The nanobody studied here covers a largely helical surface of an HNH endonuclease signature motif containing protein from Bacillaceae. On this surface, leucine and phenylalanine side chains form a hydrophobic patch bordered by charged and polar groups.

Target sequence: MKFELQPYSKEQQLAGHQREKDTPKYKPKRFNRRKRQTKKVDYKGIKIPSRAKRSEFTLKDKQKIIELYGDGCLFCYSPYVEYHHRKFRSGLGRNNPRNGAPLCNLHHRQVHEQPELAEKLREEARERFSEDYFKDKYDLWKEGKIERPTDELFERFFEGVEKVD

Starting nanobody sequence: EVQLQASGGGLVQAGGSLRLSCAASGSDLLVIYFAWYRQSPGKERELVAKSFGGTTSYADSVKGRFTISNDAAKNTVDLQMNSLKPEDTAVYYCNAEVYYQDGGTYKIGDVWGQGTQVTVSS

Predicted structure:
């Protein structure tokens, strides 16, 4: 199985489809202009990105998902995939690539419509990467599982819990 | 109705190789994963290898020697067994968990193939 991006199909996959769960909705502005920093929460002297940024798969995240799980739909191997959050964004599923699942449009819809199938995907990730598979470095740090929220400690944590063959 | 058909067993000398194959047949089904189990006389059936999408897992006793692979378009799974040892002698069973429609309701079920004998002589 190749993990290299193919110029056409992989770039199309990586660039293409993002699901936006929420429609924009109008909310009254409170007193916020001088409080732009409130979108970043300081915790023990470290600024934490917004919830939205912590759940969106970047291009780098998608490339890692392909390395972990393969370059096609988990159920049919179609190269035209969307990147599903196993732990949903609404339930604090982060952009940790281990929380990702490459699925074609058809199977992505089935996973969202069928709770038992969605749970099977969570079980797979949980078995391989522990109960923490959906958490980012800030979650692990707040829980005391890593000393600082750095990418190095984050990856080292998952190297230590991964059940690989 | 879903059926699994396994093939590829037989007699082989220690150090040799065999390739087992298993095909799922049936209409309107989605295979969630495939697995291979084995059972030696007097022992419990044990998981040998499991494949779900890009994730595979193996029993410690076969890591590095056995490779599971599947073809979702054909609904087949293979087990390539290299560097075979007498202790690999067993009946090998393929297993699949399938997502299928029954009367307008989707269900998940386990399906088992008939075993295929693998015998490794010293």
């Amino acid at each position: 199985m190749k993990f290299e991006l193919q110029p056409y199909s992989k770039e199309q996959q990586l660039a293409g489809h993002q699901r936006e769960k929420d429609t924009p909705k109008y909310k009254p502005k409170r007193f916020n202009r001088r409080k732009r920093q409130t979108k970043k929460v300081d915790y023990k002297g470290i600024k934490i990105p917004s919830r939205a940024k912590r759940s969106e798969f970047t291009l780098k995240d998608k490339q890692k998902i392909i390395e972990l799980y393969g370059d096609g739909c988990l159920f049919c191997y179609s190269p035209y995939v969307e990147y599903h959050h196993r732990k949903f964004r609404s339930g604090l599923g982060r952009n940790n690539p281990r929380n990702g699942a490459p699925l074609c449009n058809l199977h992505h819809r089935q996973v969202h419509e069928q709770p038992e199938l969605a749970e099977k995907l969570r079980e797979e990730a949980r078995e391989r990467f522990s109960e923490d598979y959906f958490k980012d470095k800030y979650d692990l740090w707040k829980e005391g599982k890593i000393e600082r929220p750095t990418d190095e400690l984050f990856e080292r944590f998952f190297e230590g819990v991964e059940k690989v063959d | 109705e879903v059926q699994l058909q396994a093939s590829g067993g037989g007699l082989v000398q220690a150090g040799g190789s065999l390739r087992l194959s298993c095909a799922a047949s049936g209409s309107d089904l989605l295979v969630i994963y495939f697995a291979w189990y084995r059972q030696s006389p007097g022992k419990e059936r044990e998981l040998v290898a499991k494949s779900f999408g890009g994730t595979t897992s193996y029993a410690d006793s076969v890591k590095g020697r056995f490779t599971i692979s599947n073809d979702a378009a054909k609904n087949t799974v293979d087990l390539q067994m290299n560097s075979l040892k007498p202790e690999d002698t067993a009946v090998y069973y393929c297993n699949a968990e399938v997502y299928y429609q029954d009367g307008g309701t989707y269900k998940i079920g386990d399906v088992w193939g008939q075993g295929t004998q693998v015998t490794v002589s010293s």

Every structure and binding outcome described here is computed, not measured. Residues are numbered sequentially along each chain, not by an antibody scheme.

At the start, binder residues L30 and I32 in CDR1 and F52 in CDR2 lie against the patch, which includes target F75, L117 and L121. Around it, binder K50 and E97 form salt bridges with target E127 and K120, respectively. Each trial mutates the best design so far and is compared with it.

The first trial makes E97->D in CDR3, shortening the glutamate that rests against target K120 and pairs with its charge. The mutation is predicted to weaken binding and is dropped. The variant has no reliably modelled placement, so its contacts are unknown. Aspartate keeps the charge but has one methylene less, and may reach the lysine less easily in this design.

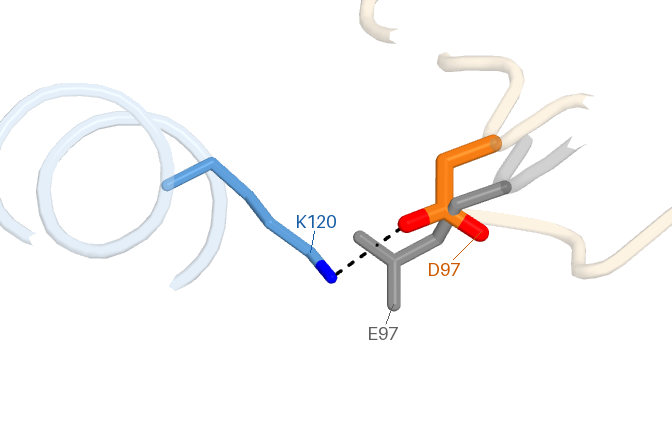
Close-up of E97->D with target K120, showing the old side chain in gray, the new one in orange and the target in blue. In every panel, a dashed line is a polar contact in that particular model; a bond that most other predictions lack is treated as absent in the text.

Trial 2 tries F52->N, putting a small polar amide in place of the CDR2 ring that contacts target L121 and E124. Predicted affinity decreases, and the starting design stays. The binder's position is again uncertain, but asparagine would plausibly cover the leucine less well than a broad nonpolar ring does.

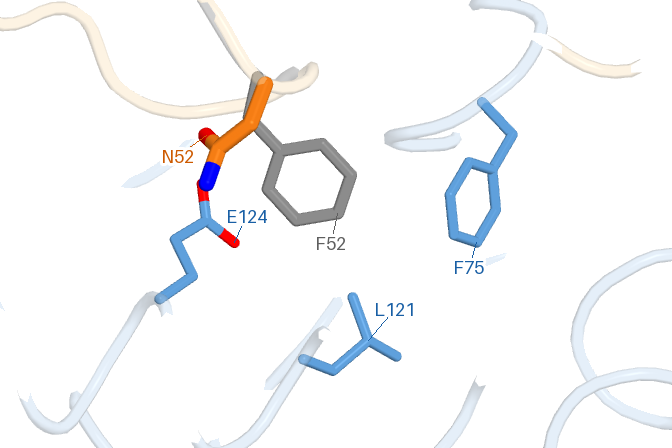
F52->N, with the variant laid onto the earlier design's pose, beside target F75, L121 and E124.

In trial 3, G54->R adds a long, positively charged side chain to CDR2, where glycine only grazes target L68, Y69 and L74. Predicted binding is improved, and R54 is carried forward. The arginine forms a hydrogen bond to the backbone of target D71. The binder also shifts, bringing its Y99 against target Q110, while its T55 loses packing with target E124 and a hydrogen bond to target R128. Arginine's reach probably gives the loop an anchor that glycine cannot supply.

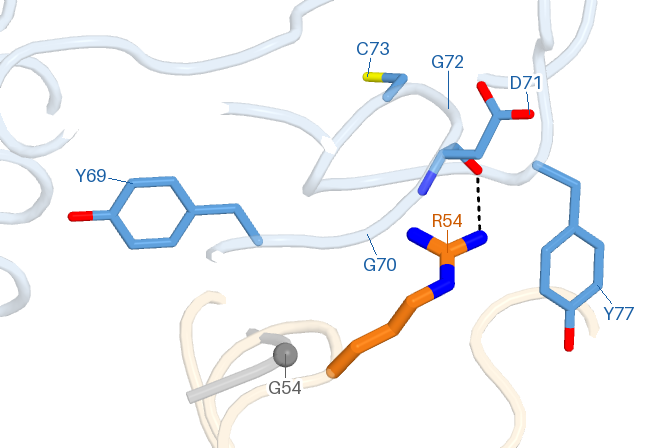
G54->R among target Y69, G70, D71, G72, C73 and Y77.

Trial 4 makes F52->M, exchanging the ring on target L121 and E124 for a flexible hydrophobic chain. This is strongly disfavored by the calculation, so F52 remains. No dependable arrangement of the complex emerges to explain why, though the result suggests that hydrophobicity alone is not enough here.

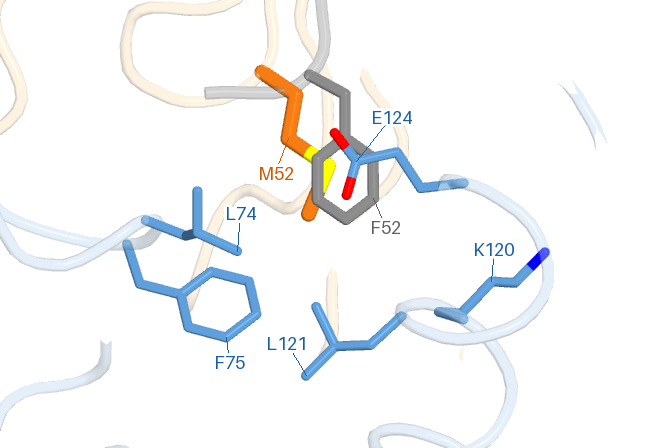
F52->M with target L74, F75, K120, L121 and E124.

Trial 5 combines T56->I in CDR2 with Q101->K in CDR3. The threonine just brushes target D165, and the glutamine has no lasting contact with the target. Predicted binding is essentially unchanged, and neither mutation is kept. The new residues engage the target as little as the old ones, which may explain the indifference, although the binder moves and its Y99 leaves target Q110.

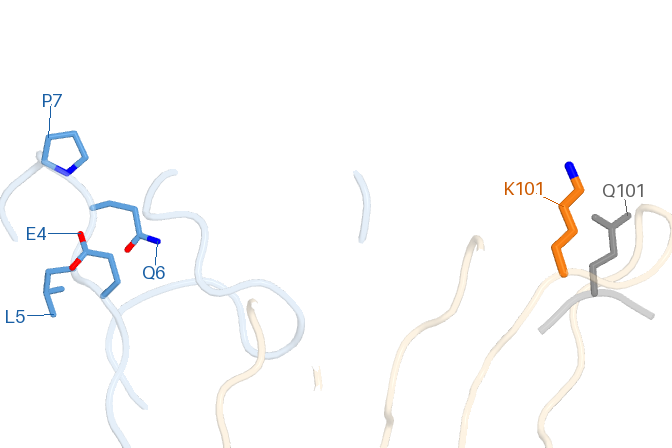
Q101->K with target E4, L5, Q6 and P7.

In trial 6, F52->Y adds a hydroxyl to the ring lying against target L121 and E124. Predicted affinity decreases sharply, and the mutation is discarded. The variant cannot be placed with confidence. One possibility is that the hydroxyl would sit in a tight, nonpolar space without a hydrogen bond partner.

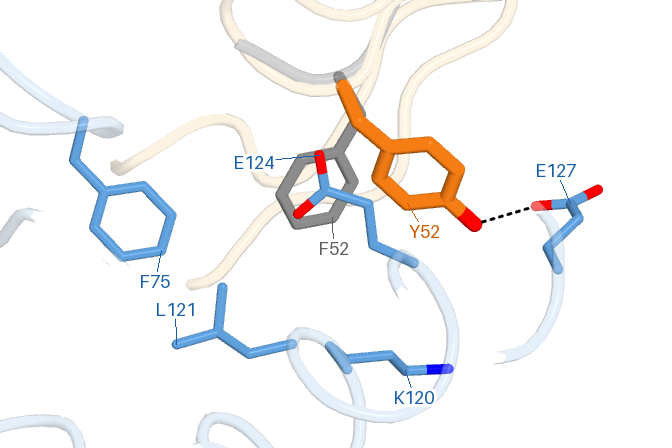
F52->Y near target F75, K120, L121, E124 and E127.

Trial 7 offers the same target residues, L121 and E124, a larger ring system through F52->W. The mutation is predicted to be harmful, and phenylalanine stays. The tryptophan contacts target K120 and E124 but no longer L121, suggesting that it is too bulky to settle where phenylalanine does.

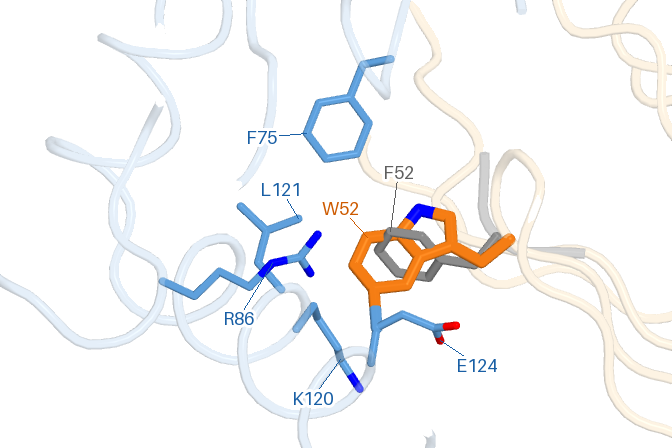
F52->W with target F75, R86, K120, L121 and E124.

Trial 8 turns to CDR3 with Y99->F, removing the hydroxyl from a tyrosine that touches target P7, Q110 and Q114. This is predicted to strengthen binding, so F99 joins R54 in the best design so far. The ring keeps its contact with target Q114 and trades the others for target L117. Without a polar tip, it probably fits better against the edge of the hydrophobic patch.

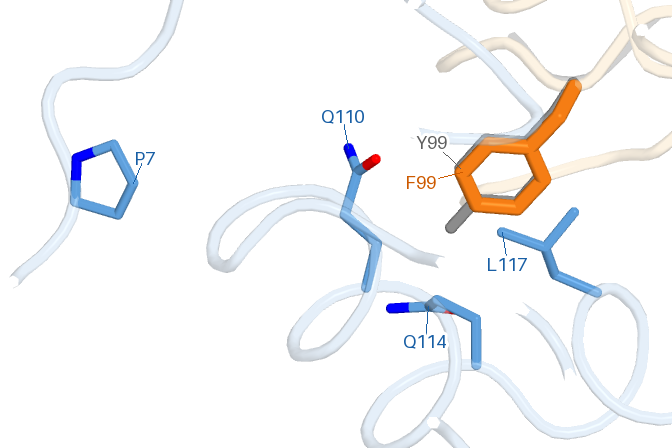
Y99->F beside target P7, Q110, Q114 and L117.

In trial 9, F99->I puts a branched aliphatic side chain in place of the ring on target Q114 and L117. Predicted binding is greatly reduced, and F99 is retained. Isoleucine touches only L117. The binder also shifts, separating its L30 from target L117 and its I108 from target K120. A ring's length and flat face seem to help span this site and hold neighboring contacts in place.

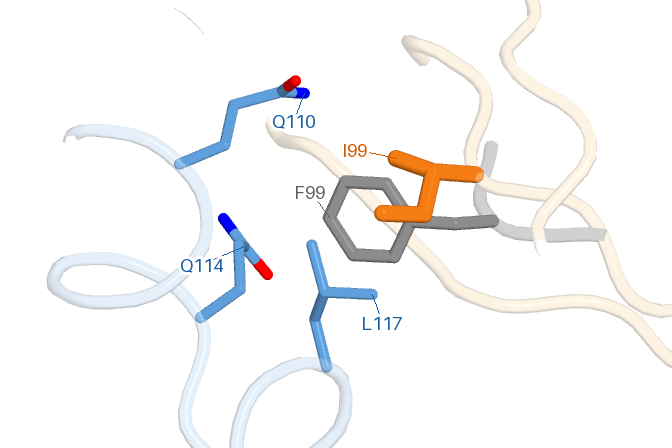
F99->I beside target Q110, Q114 and L117.

Trial 10 pairs L30->F in CDR1 with E97->D in CDR3. The leucine contacts target F75, H107 and L117, while the glutamate lies along target K120 and forms a salt bridge with it. The pair is favored by the calculation, and both mutations are carried forward. F30 touches the same residues as the leucine, and D97 keeps the salt bridge without the packing. Elsewhere, binder L47 meets target M1, and binder R54 gains a backbone-to-backbone hydrogen bond with target Q6 and contact with target Y8. Binder K63 stops resting on target D165.

The larger ring may fill the patch more fully, but neither mutation can take the credit alone. L30->F is not tested separately, and the single E97->D mutation of trial 1 is made in a different background.

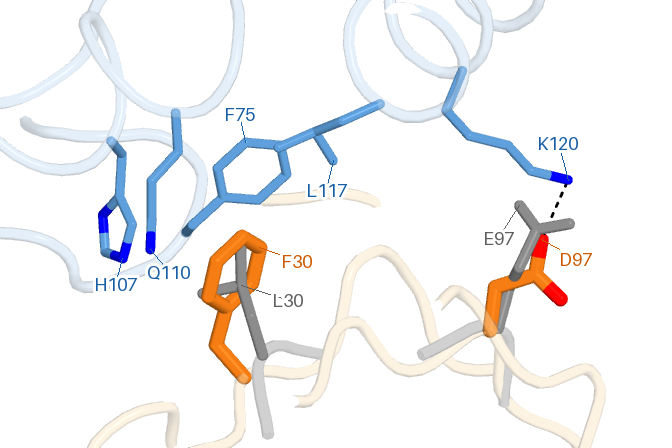
L30->F and E97->D, with the old binder laid onto the new pose, near target F75, H107, Q110, L117 and K120.

Trial 11 tests F52->M in this updated design, where the ring touches target F75, L121 and E124. The mutation is predicted to weaken binding greatly and is not kept. Methionine holds on to L121 and E124 but misses F75. As the binder shifts, its T55 gains a hydrogen bond to target E124, and its S57 and Y58 gain backbone hydrogen bonds to target D165. However, the recently gained contacts with target M1, Q6 and Y8 disappear. The rigid ring may help set the position of the whole loop.

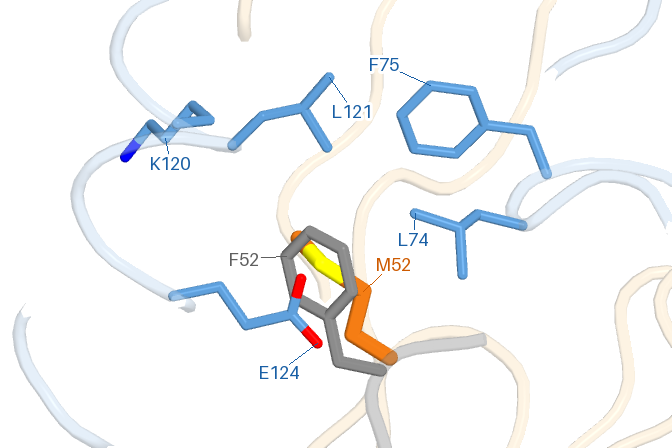
F52->M among target L74, F75, K120, L121 and E124.

Trial 12 makes F52->M together with T55->S, both in CDR2. The phenylalanine sits on target F75, L121 and E124, and the threonine on target F3. Predicted affinity falls steeply, leaving the best design so far as it is. M52 contacts target L74, L121 and E124, while S55 touches target Y69 and hydrogen bonds to target E124 and R128. The binder again moves off target M1, Q6 and Y8, and the new polar contacts apparently do not compensate for what is lost.

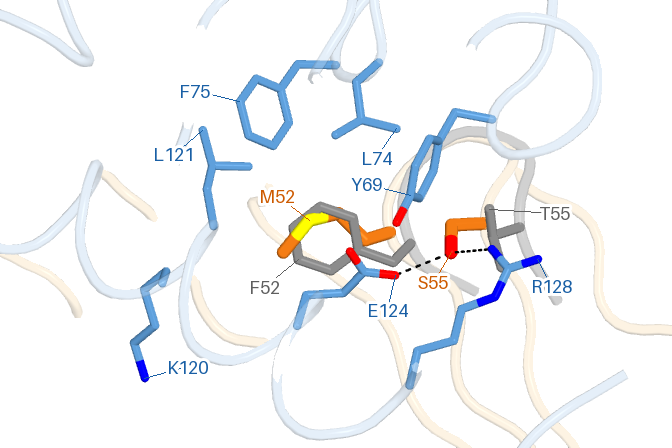
F52->M and T55->S with target Y69, L74, F75, K120, L121, E124 and R128.

In trial 13, F30->D places a short, negatively charged side chain where the CDR1 ring meets target F75, H107 and L117. This is predicted to be very harmful, so F30 stays. Aspartate touches and hydrogen bonds to H107 but loses F75 and L117, and the binder adopts a different pose. The likely cost is bringing a charge, which prefers water, to a mostly nonpolar surface.

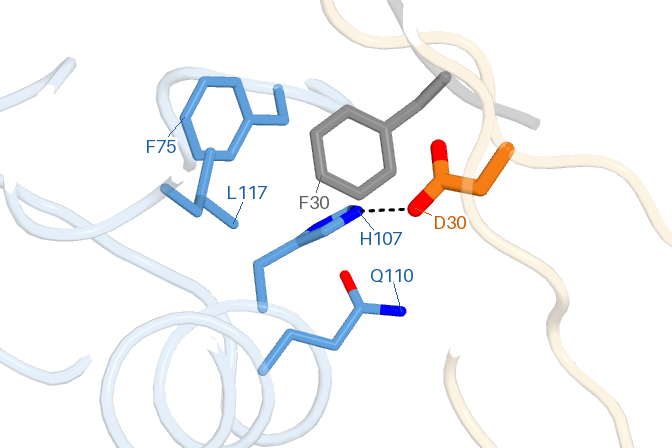
F30->D with target F75, H107, Q110 and L117.

Trial 14 makes D102->G, removing a CDR3 side chain that has no persistent partner on the target. The mutation is predicted to be harmless, but offers no clear gain and is not adopted. Glycine does not engage the target either. A salt bridge between binder framework residue K74 and target E11 is lost, which suggests that this pairing contributes little.

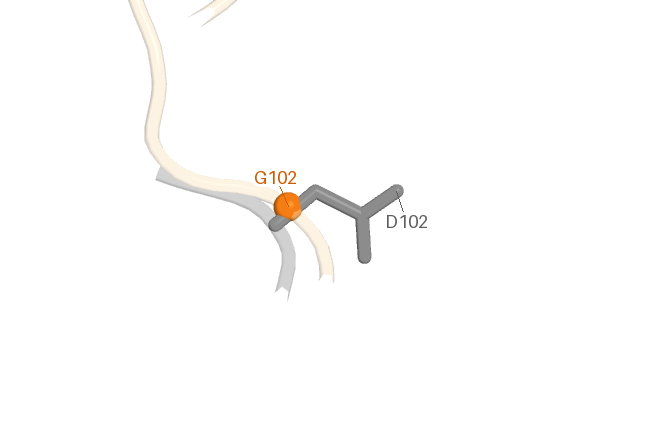
D102->G, with no target residue close enough to be drawn.

Trial 15 makes T55->S alone, taking a methyl group from the threonine that rests on target F3. Predicted binding is reduced, and threonine is retained. Serine instead touches target Y69 and hydrogen bonds to target R128. The binder shifts: its F52 moves from target F75 to Y69 and L74, its L47 leaves target M1, and its R54 loses the backbone pairing with target Q6. The methyl group may help keep CDR2 seated against the target's N-terminal segment.

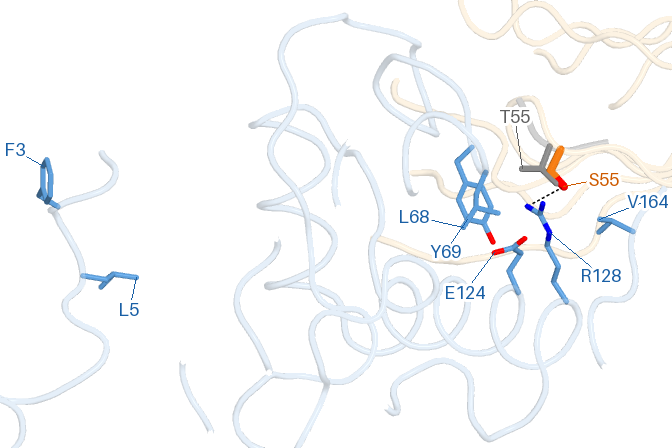
T55->S with target F3, L5, L68, Y69, E124, R128 and V164.

The best design overall is that of trial 10, carrying L30->F, G54->R, E97->D and Y99->F. Its predicted binding is greatly improved over the start, and its interface is modelled with confidence.

Final nanobody sequence: EVQLQASGGGLVQAGGSLRLSCAASGSDLFVIYFAWYRQSPGKERELVAKSFGRTTSYADSVKGRFTISNDAAKNTVDLQMNSLKPEDTAVYYCNADVFYQDGGTYKIGDVWGQGTQVTVSS

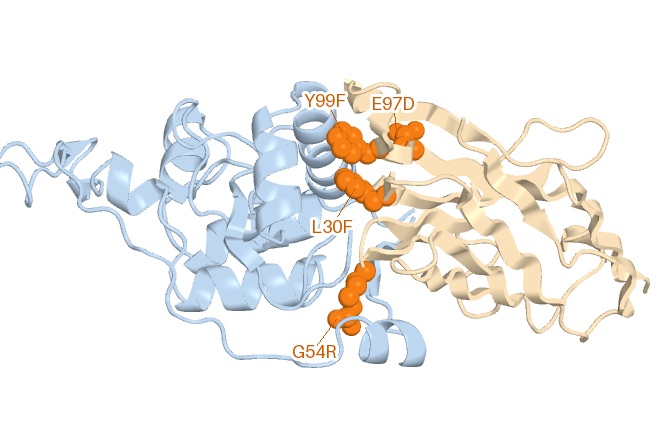
The whole final complex, with the target in pale blue, the binder in pale orange and the side chains that differ from the start as orange spheres.

Against this target, the predictions favor covering the hydrophobic patch of F75, L117 and L121 with phenylalanines at binder positions 30, 52 and 99, supported by binder I32 and I108. Shape appears to matter as much as hydrophobicity. Position 52 prefers phenylalanine to asparagine, methionine, tyrosine and tryptophan, and position 99 prefers it to tyrosine and isoleucine.

Around the patch, the favored design uses arginine at position 54 to reach the target backbone at D71 and Q6, and threonine at 55 to rest on target F3, beside a backbone pairing of binder T56 with target E4. Binder K50 and an acidic residue at 97 complement target E127 and K120, with aspartate favored only in the design that also carries F30, R54 and F99.

The mutations tried at binder positions 56, 101 and 102 make little predicted difference. What the calculations argue against is putting a negative charge at position 30, reshaping the rings at 52 and 99, or accepting new hydrogen bonds at the expense of nonpolar packing and contact with the target's N-terminal segment.